A tyrosine on a loop of our target, a Uma2 family endonuclease from an unclassified Okeania, offers a binder both an aromatic face and a hydroxyl group. We begin with a 66-residue minibinder modelled against it.

Target: MNSQSIKLVIEVVSSNWSDDYALKLDAYEIMGIKEYWIVDYLGLGGRKFIGYPKQPTFTVNILENGEYKSTQFKDKQLIQSSIFPELKLTVEQIFLAE

Starting binder: QSPEERDESIARLLKEELEKYQSSNPDVVVLIIPASDSKDKVYLVNEASKQGPIIVVTDKDDEDNQ

Predicted structure:
């Protein structure tokens, strides 16, 4: 099958936030999903995952050598992605969607 | 705006923005996979990824008559 295809999963965090930061992250890493984005617009994630004080956080996990390397984006920061290096989208734009 | 409506608005925005880059990434397919359970969603993502293209997944638990 075409294993060279670029793969991206995006999850919007719900009340069961621990799954997004643990269960799904582990599963997608094992599956070889190149990027996994966690959209935590309510700041529900634990301090270990989104920092302190808790605030709305956009997390980009990029698979490098079989392991996710996480980067958090907040406020007016521009989202950085290896799949979409020319992406022009800020966290604020995403979180103010209506 | 309810949490469900905001989840949907965010998913729609992301889908629309990423689709702008689809022509420069012809192997990329942007999808929304509705699921109410984390293990079901992981399963559905796994099944879709076996067919090749890039998968975009957002939570759509309140999309229809659920």
């Amino acid at each position: 099958m075409n294993s060279q295809s670029i793969k991206l999963v995006i999850e919007v965090v719900s009340s069961n936030w621990s799954d997004d930061y643990a269960l799904k992250l582990d599963a997608y890493e094992i599956m070889g999903i190149k990027e996994y984005w966690i959209v935590d617009y309510l700041g529900l994630g634990g301090r270990k995952f989104i920092g302190y004080p808790k605030q709305p956080t956009f997390t980009v996990n990029i698979l490098e050598n079989g392991e996710y390397k996480s980067t958090q984006f907040k406020d007016k920061q521009l989202i950085q992605s290896s799949i979409f290096p020319e992406l022009k989208l800020t966290v604020e734009q995403i979180f103010l969607a209506e | 705006q309810s949490p469900e409506e905001r989840d949907e608005s965010i998913a729609r925005l992301l889908k629309e923005e990423l689709e702008k880059y689809q022509s420069s990434n012809p192997d990329v397919v942007v999808l929304i996979i509705p699921a109410s359970d984390s293990k079901d969603k992981v399963y559905l993502v796994n099944e879709a990824s076996k067919q090749g293209p890039i998968i975009v997944v957002t939570d759509k638990d309140d999309e229809d008559n659920q």

That tyrosine is Y41. The binder's first helix runs past it toward the target's I94 and F84, while binder residues 54, 56 and 58 form backbone hydrogen bonds with the target's I6, L8 and I10. All structures and outcomes here come from prediction rather than measurement, and real binding may differ. Each design is compared with the reference, the best one so far.

## Position 27

D27→E, in a binder loop, is predicted to leave stability unchanged. Aspartate grazes the target's S5; the longer glutamate keeps the charge and also brushes S3 and K7. Binder V29 gains a backbone hydrogen bond to the target's L8, but we keep the starting reference.

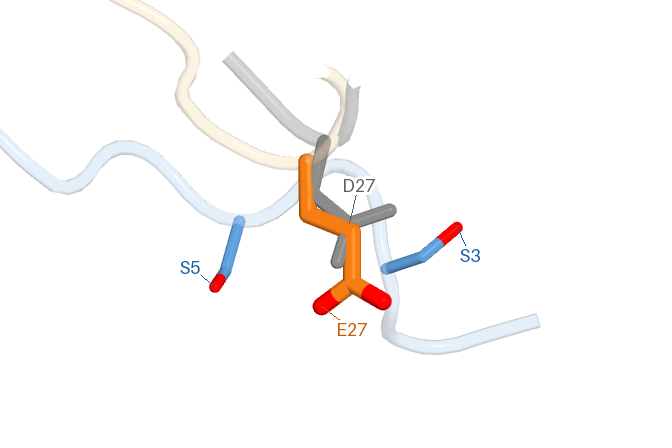
D27→E near the target's S3 and S5, with the old side chain gray, the new one orange and target residues blue. In every panel, a dashed line is a polar contact in that particular model; the description keeps to bonds found in a majority of the models.

## Position 18

With L18→F in the first helix, predicted binding is about the same. Leucine rests against the target's W37 and F84, and the larger ring also reaches L8 and I10. This hydrophobic patch evidently has room, though contacts elsewhere are both gained and lost. We keep leucine.

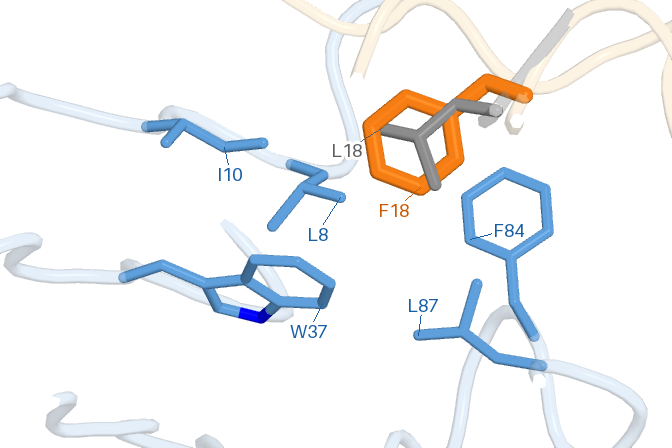
L18→F among the target's L8, I10, W37 and F84.

## Positions 17 and 45

Together, E17→Y in the first helix and V45→A in the second strand are predicted to destabilize the complex. Glutamate touches the target's L89; tyrosine adds L87 and K88, hydrogen bonding to the latter's backbone. Alanine, however, gives up valine's hydrophobic contact with the target's Y28 and M31. The binder also shifts, so we cannot assign the loss to either replacement, and neither stays.

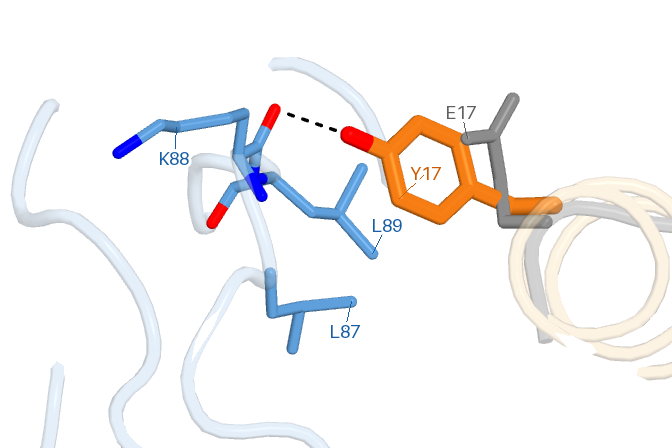
E17→Y beside the target's L87, K88 and L89.

## Positions 41 and 58

The loop replacements K41→Q and T58→A make no clear difference to predicted binding. The binder's lysine forms a salt bridge with the target's E11 but lies near the like charge of K24. Neutral glutamine hydrogen bonds to K24 instead, perhaps an even trade. Position 58 loses its backbone bond to the target's I10. The reference stands.

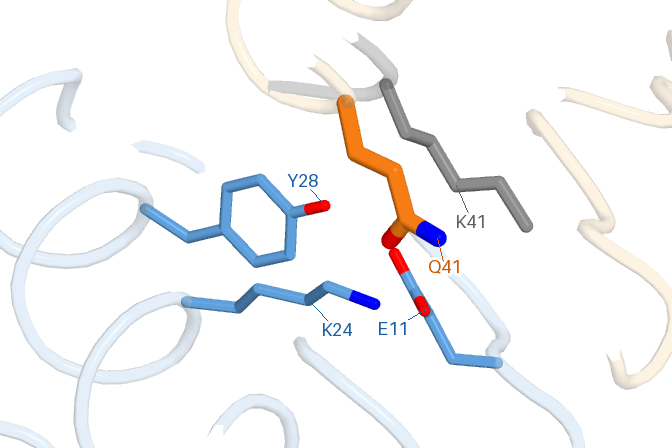
K41→Q with the target's E11, K24 and Y28.

## Position 46

N46→S is expected to bind about as tightly as the reference. This loop asparagine leans on the target's M31, and the shorter serine finds no lasting partner. That contact appears dispensable, but the replacement brings no advantage and is set aside.

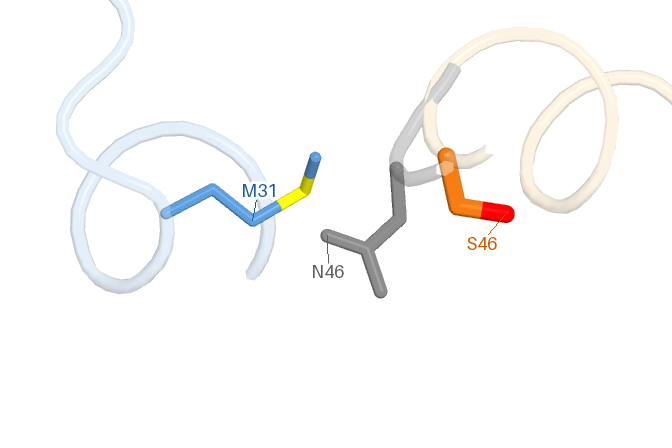
N46→S near the target's M31.

## Position 10

I10→Y, in the first helix, is predicted to destabilize the complex severely. The binder's isoleucine lies against the target's Y41; with tyrosine there, no reliable arrangement of the two proteins emerges. We therefore have no new contacts to read. Plausibly, a long ring with a polar tip cannot fit where a compact hydrocarbon does. Isoleucine stays.

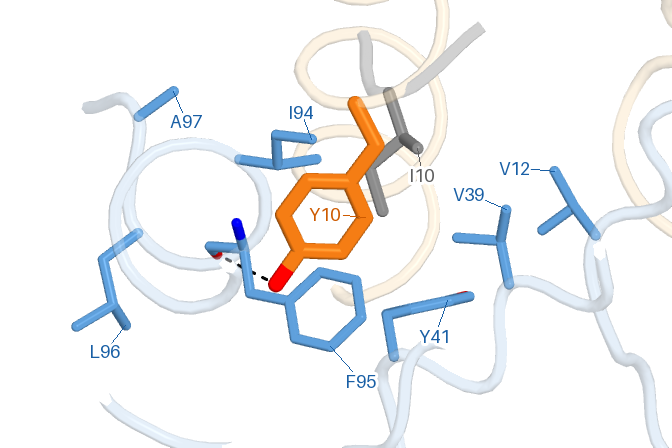
I10→Y amid the target's V12, V39, Y41 and I94.

## Position 55

The loop replacement I55→R is predicted to bind more tightly. Isoleucine only skims the target's L8, and arginine has no persistent contact at all. Instead, the binder repositions: its P26 and V29 make backbone hydrogen bonds to the target's Q4 and S5, and its L31 meets V9.

A charged residue may disfavor the old arrangement, letting the binder's first strand take over the pairing, but this is an inference. This design becomes the reference.

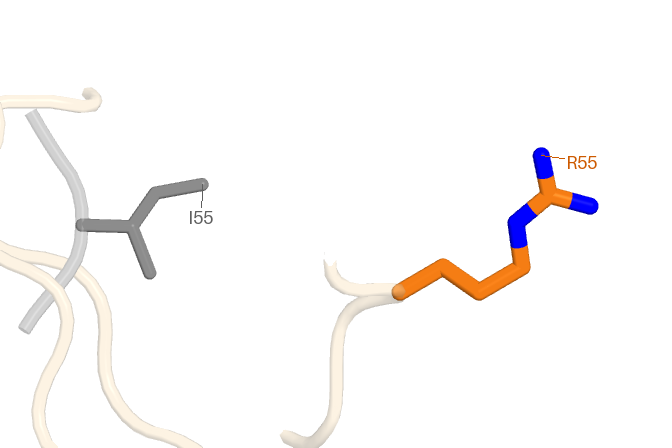
I55→R, with the old binder laid onto the new pose and no target residue close enough to draw.

## Positions 6 and 25

Combining R6→K in the first helix with N25→H in the following loop is predicted to stabilize the complex. Like arginine, lysine lies along the target's Y41 and hydrogen bonds to the backbone of F95, and it adds a bond to the backbone of A97. Histidine keeps asparagine's contact with the target's F84 and gains a hydrogen bond to E86.

An amine suits backbone carbonyls, and an imidazole suits a carboxylate, so either could help. Both pass into the new reference.

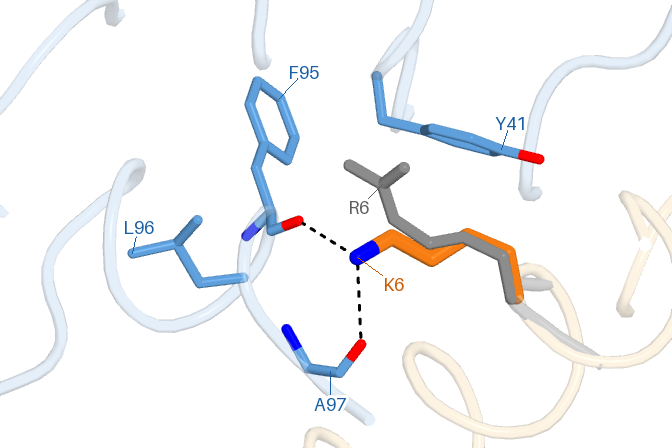
R6→K beside the target's Y41, F95 and A97.

## Positions 21 and 33

Predicted stability holds steady with Y21→L in the first helix and I33→V in the first strand. Leucine meets the same target residues as tyrosine: F84, E86 and L87. Valine, also a good strand former, preserves isoleucine's contact with the target's E11 and its backbone bonds to I10 and V12. Neither is adopted.

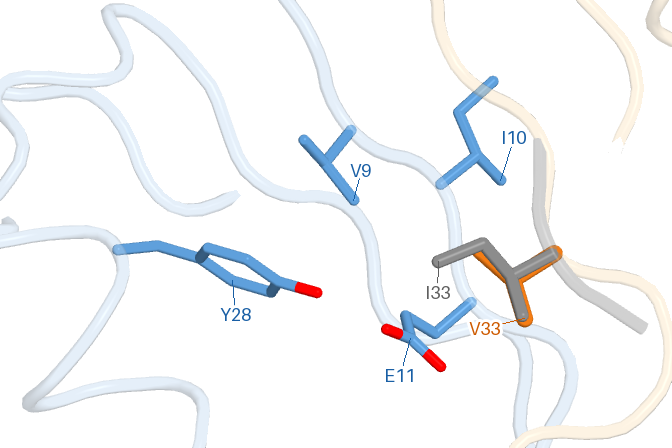
I33→V by the target's V9, I10, E11 and Y28.

## Positions 9 and 21

S9→A and Y21→L, both in the first helix, leave predicted affinity where it was. Alanine sits against the target's A97 and E98 as serine does, and leucine again covers F84, E86 and L87. Position 21 seems to need neither a ring nor a hydroxyl. The reference is unchanged.

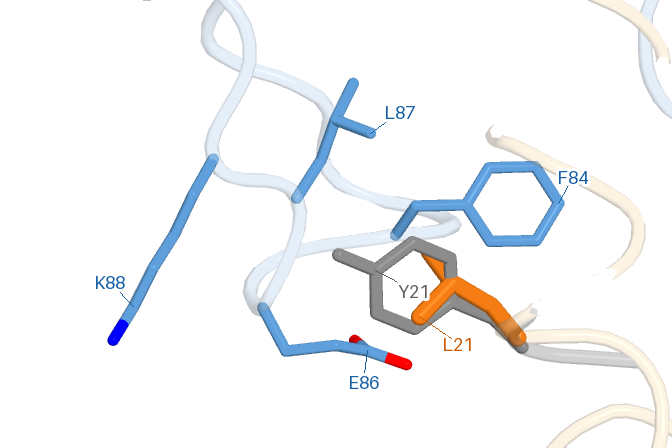
Y21→L against the target's F84, E86 and L87.

## Position 62

D62→N has no evident effect on predicted binding. It removes a negative charge from a loop near the binder's end, where neither side chain holds on to the target. We keep aspartate.

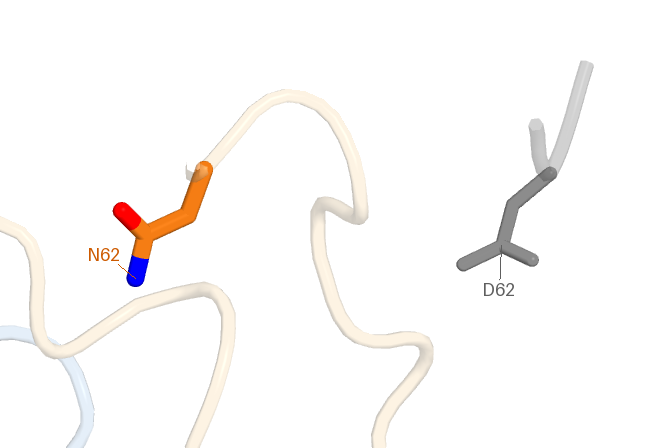
D62→N, with the old binder laid onto the new pose and no target residue within drawing range.

## Position 9

On its own, S9→A is predicted to be neutral for stability. Both small side chains fit on the helix beside the target's A97 and E98, which suggests that serine's hydroxyl contributes little in this pose. The reference retains serine.

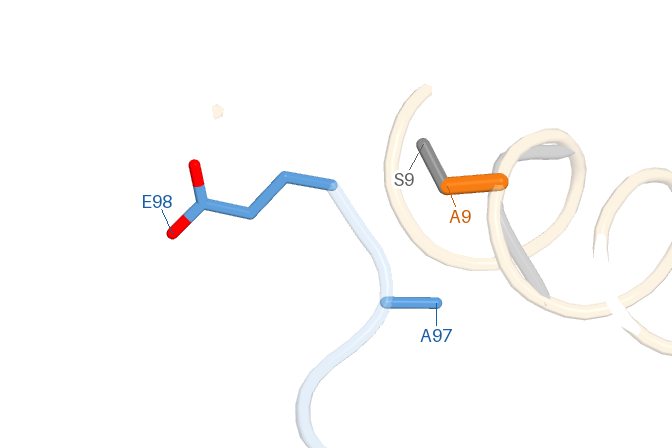
S9→A next to the target's A97 and E98.

## Position 32

I32→K, in the first strand, is predicted to bind far more weakly. Isoleucine makes a hydrophobic contact with the target's I10. Lysine instead has a backbone bond to I10 and a salt bridge to E11, while approaching the positive K24. Binder P26, V28 and V30 also lose contacts.

The charge probably disrupts the strand's fit, at a cost the salt bridge cannot repay. We discard it.

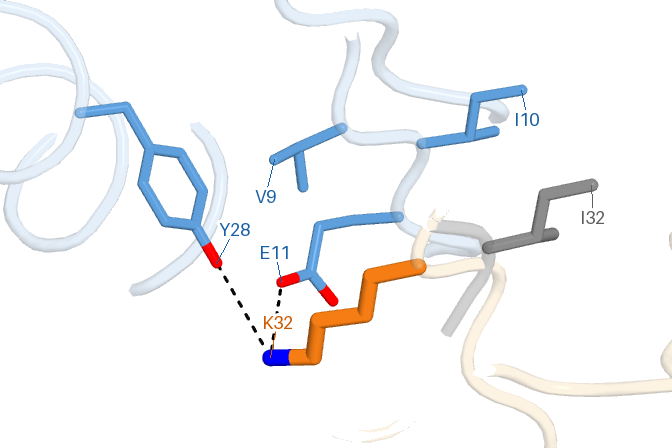
I32→K with the target's V9, I10, E11 and Y28.

## Position 18 again

Here L18→V is predicted to destabilize the complex. Valine still touches the target's F84, as leucine does, but binder L14 loses the target's I10, and the backbone bond between binder D27 and target S5 disappears. Since phenylalanine was tolerated in the earlier pose, valine may be too short, or its branching may suit the helix poorly. Leucine remains.

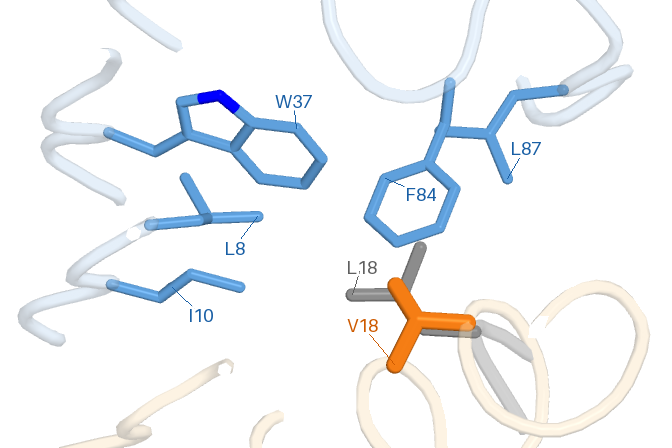
L18→V facing the target's L8, I10, W37 and F84.

## Position 29

For V29→A in the first strand, predicted binding hardly moves. Alanine gives up valine's side-chain contacts with the target's Q4 and S5, but still touches I6 and keeps the backbone bonds to S5 and K7. The backbone seems to matter most here. The reference keeps valine.

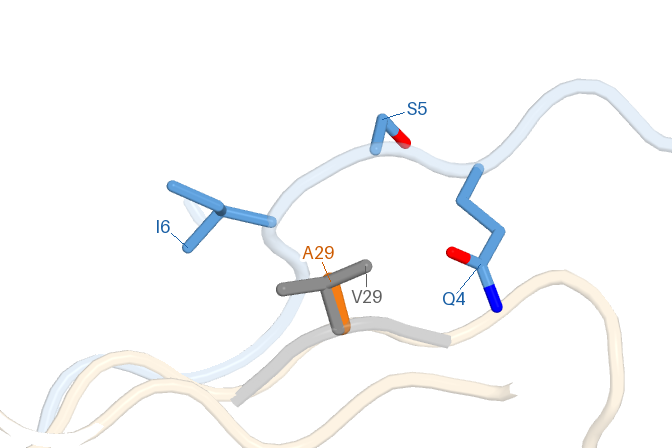
V29→A along the target's Q4, S5 and I6.

## Positions 35 and 59

A design carrying A35→P and D59→K, both in loops, is predicted to bind more weakly. Alanine's backbone hydrogen bonds to the target's V12 and S14. Proline, which has no amide hydrogen, merely rests against them, and binder P26 and D27 lose their backbone bonds too. Position 59 has no stable contact with either charge. Proline is the likelier cause, though it is not tested alone, and both are dropped.

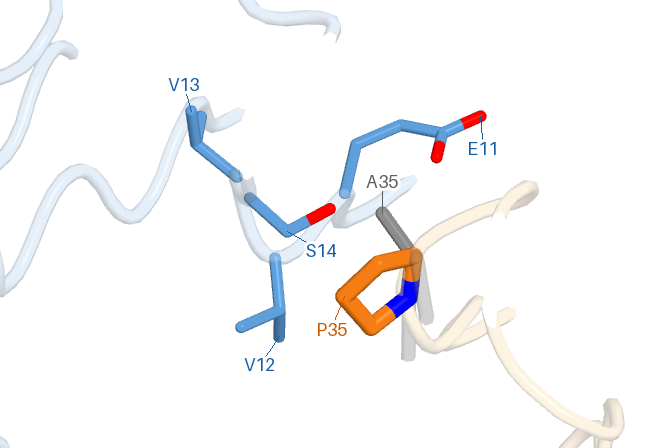
A35→P near the target's V12 and S14.

## Position 47

The loop replacement E47→M is predicted to destabilize the complex. Glutamate brushes the target's Q4, whereas the nonpolar methionine brushes F84. Such faint contacts do not explain the result. Glutamate stays.

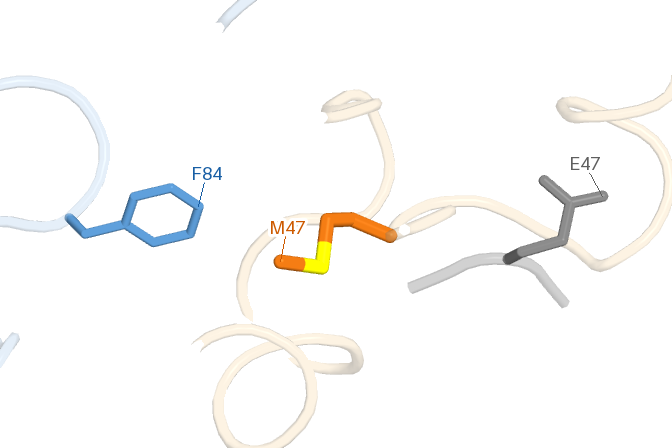
E47→M and the target's F84, with the old binder laid onto the new pose.

## Position 47 again

E47→Q, at the same loop position, leaves the complex about as stable in prediction. Glutamine loses both the charge and the faint contact with the target's Q4, so neither seems necessary. The reference holds.

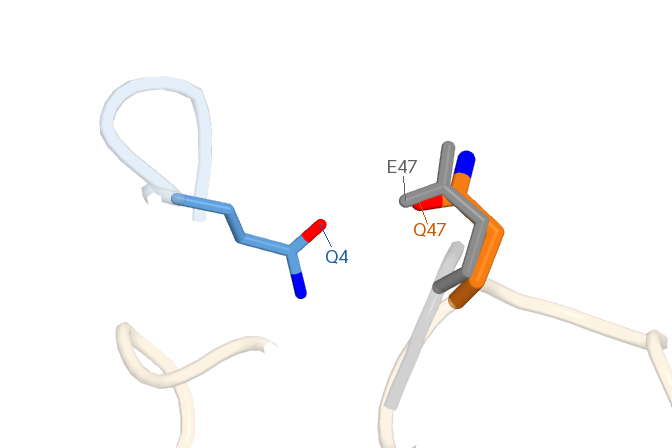
E47→Q near the target's Q4.

## Positions 3 and 47

With P3→E and E47→S, expected binding matches the reference. Early in the first helix, proline grazes the target's Y41, while glutamate settles against L42. In the loop, serine brushes the target's Q4 just as the original glutamate does. Neither replacement is carried forward.

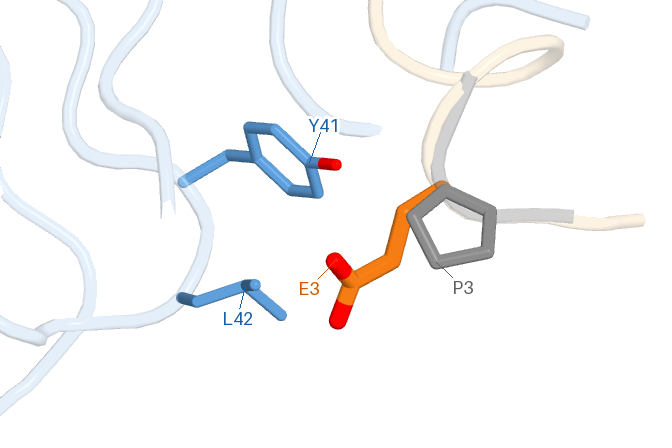
P3→E beside the target's Y41 and L42.

## What the target wants

The best design carries I55→R, R6→K and N25→H. It is predicted to bind far more tightly than the starting binder, with a confidently modelled interface.

Final binder: QSPEEKDESIARLLKEELEKYQSSHPDVVVLIIPASDSKDKVYLVNEASKQGPIRVVTDKDDEDNQ

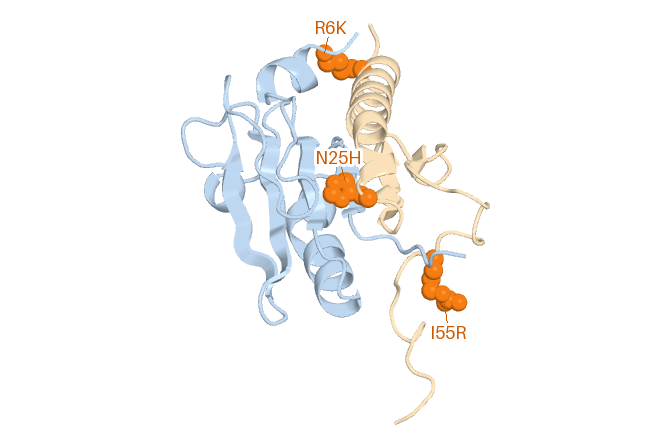
The final complex, with the target pale blue, the binder pale orange and side chains that differ from the start as orange spheres.

The predictions favor a helix and a strand working together. On the helix, binder K6, D7 and I10 gather around the target's Y41, with lysine bonding to nearby backbone and aspartate to the tyrosine. Position 10 favors a compact hydrophobic side chain. Binder L13 and L14 cover the target's I94, while positions 18 and 21 bring hydrophobic side chains of at least leucine's size to F84. Just beyond, binder H25 supplies a hydrogen bond to the target's E86.

Binder residues 26 to 35 follow the target from Q4 to S14, held by backbone hydrogen bonds and by hydrophobic contacts from V30, L31 and I32. Binder positions 9, 29 and 33 tolerate smaller side chains. Arginine is favored over isoleucine at 55, apparently through its effect on the pose.

In the binder, the predictions argue against tyrosine at 10, lysine at 32, valine at 18, methionine at 47 and probably proline at 35. Above all, they favor keeping the helix snugly seated and the strand's backbone paired with the target.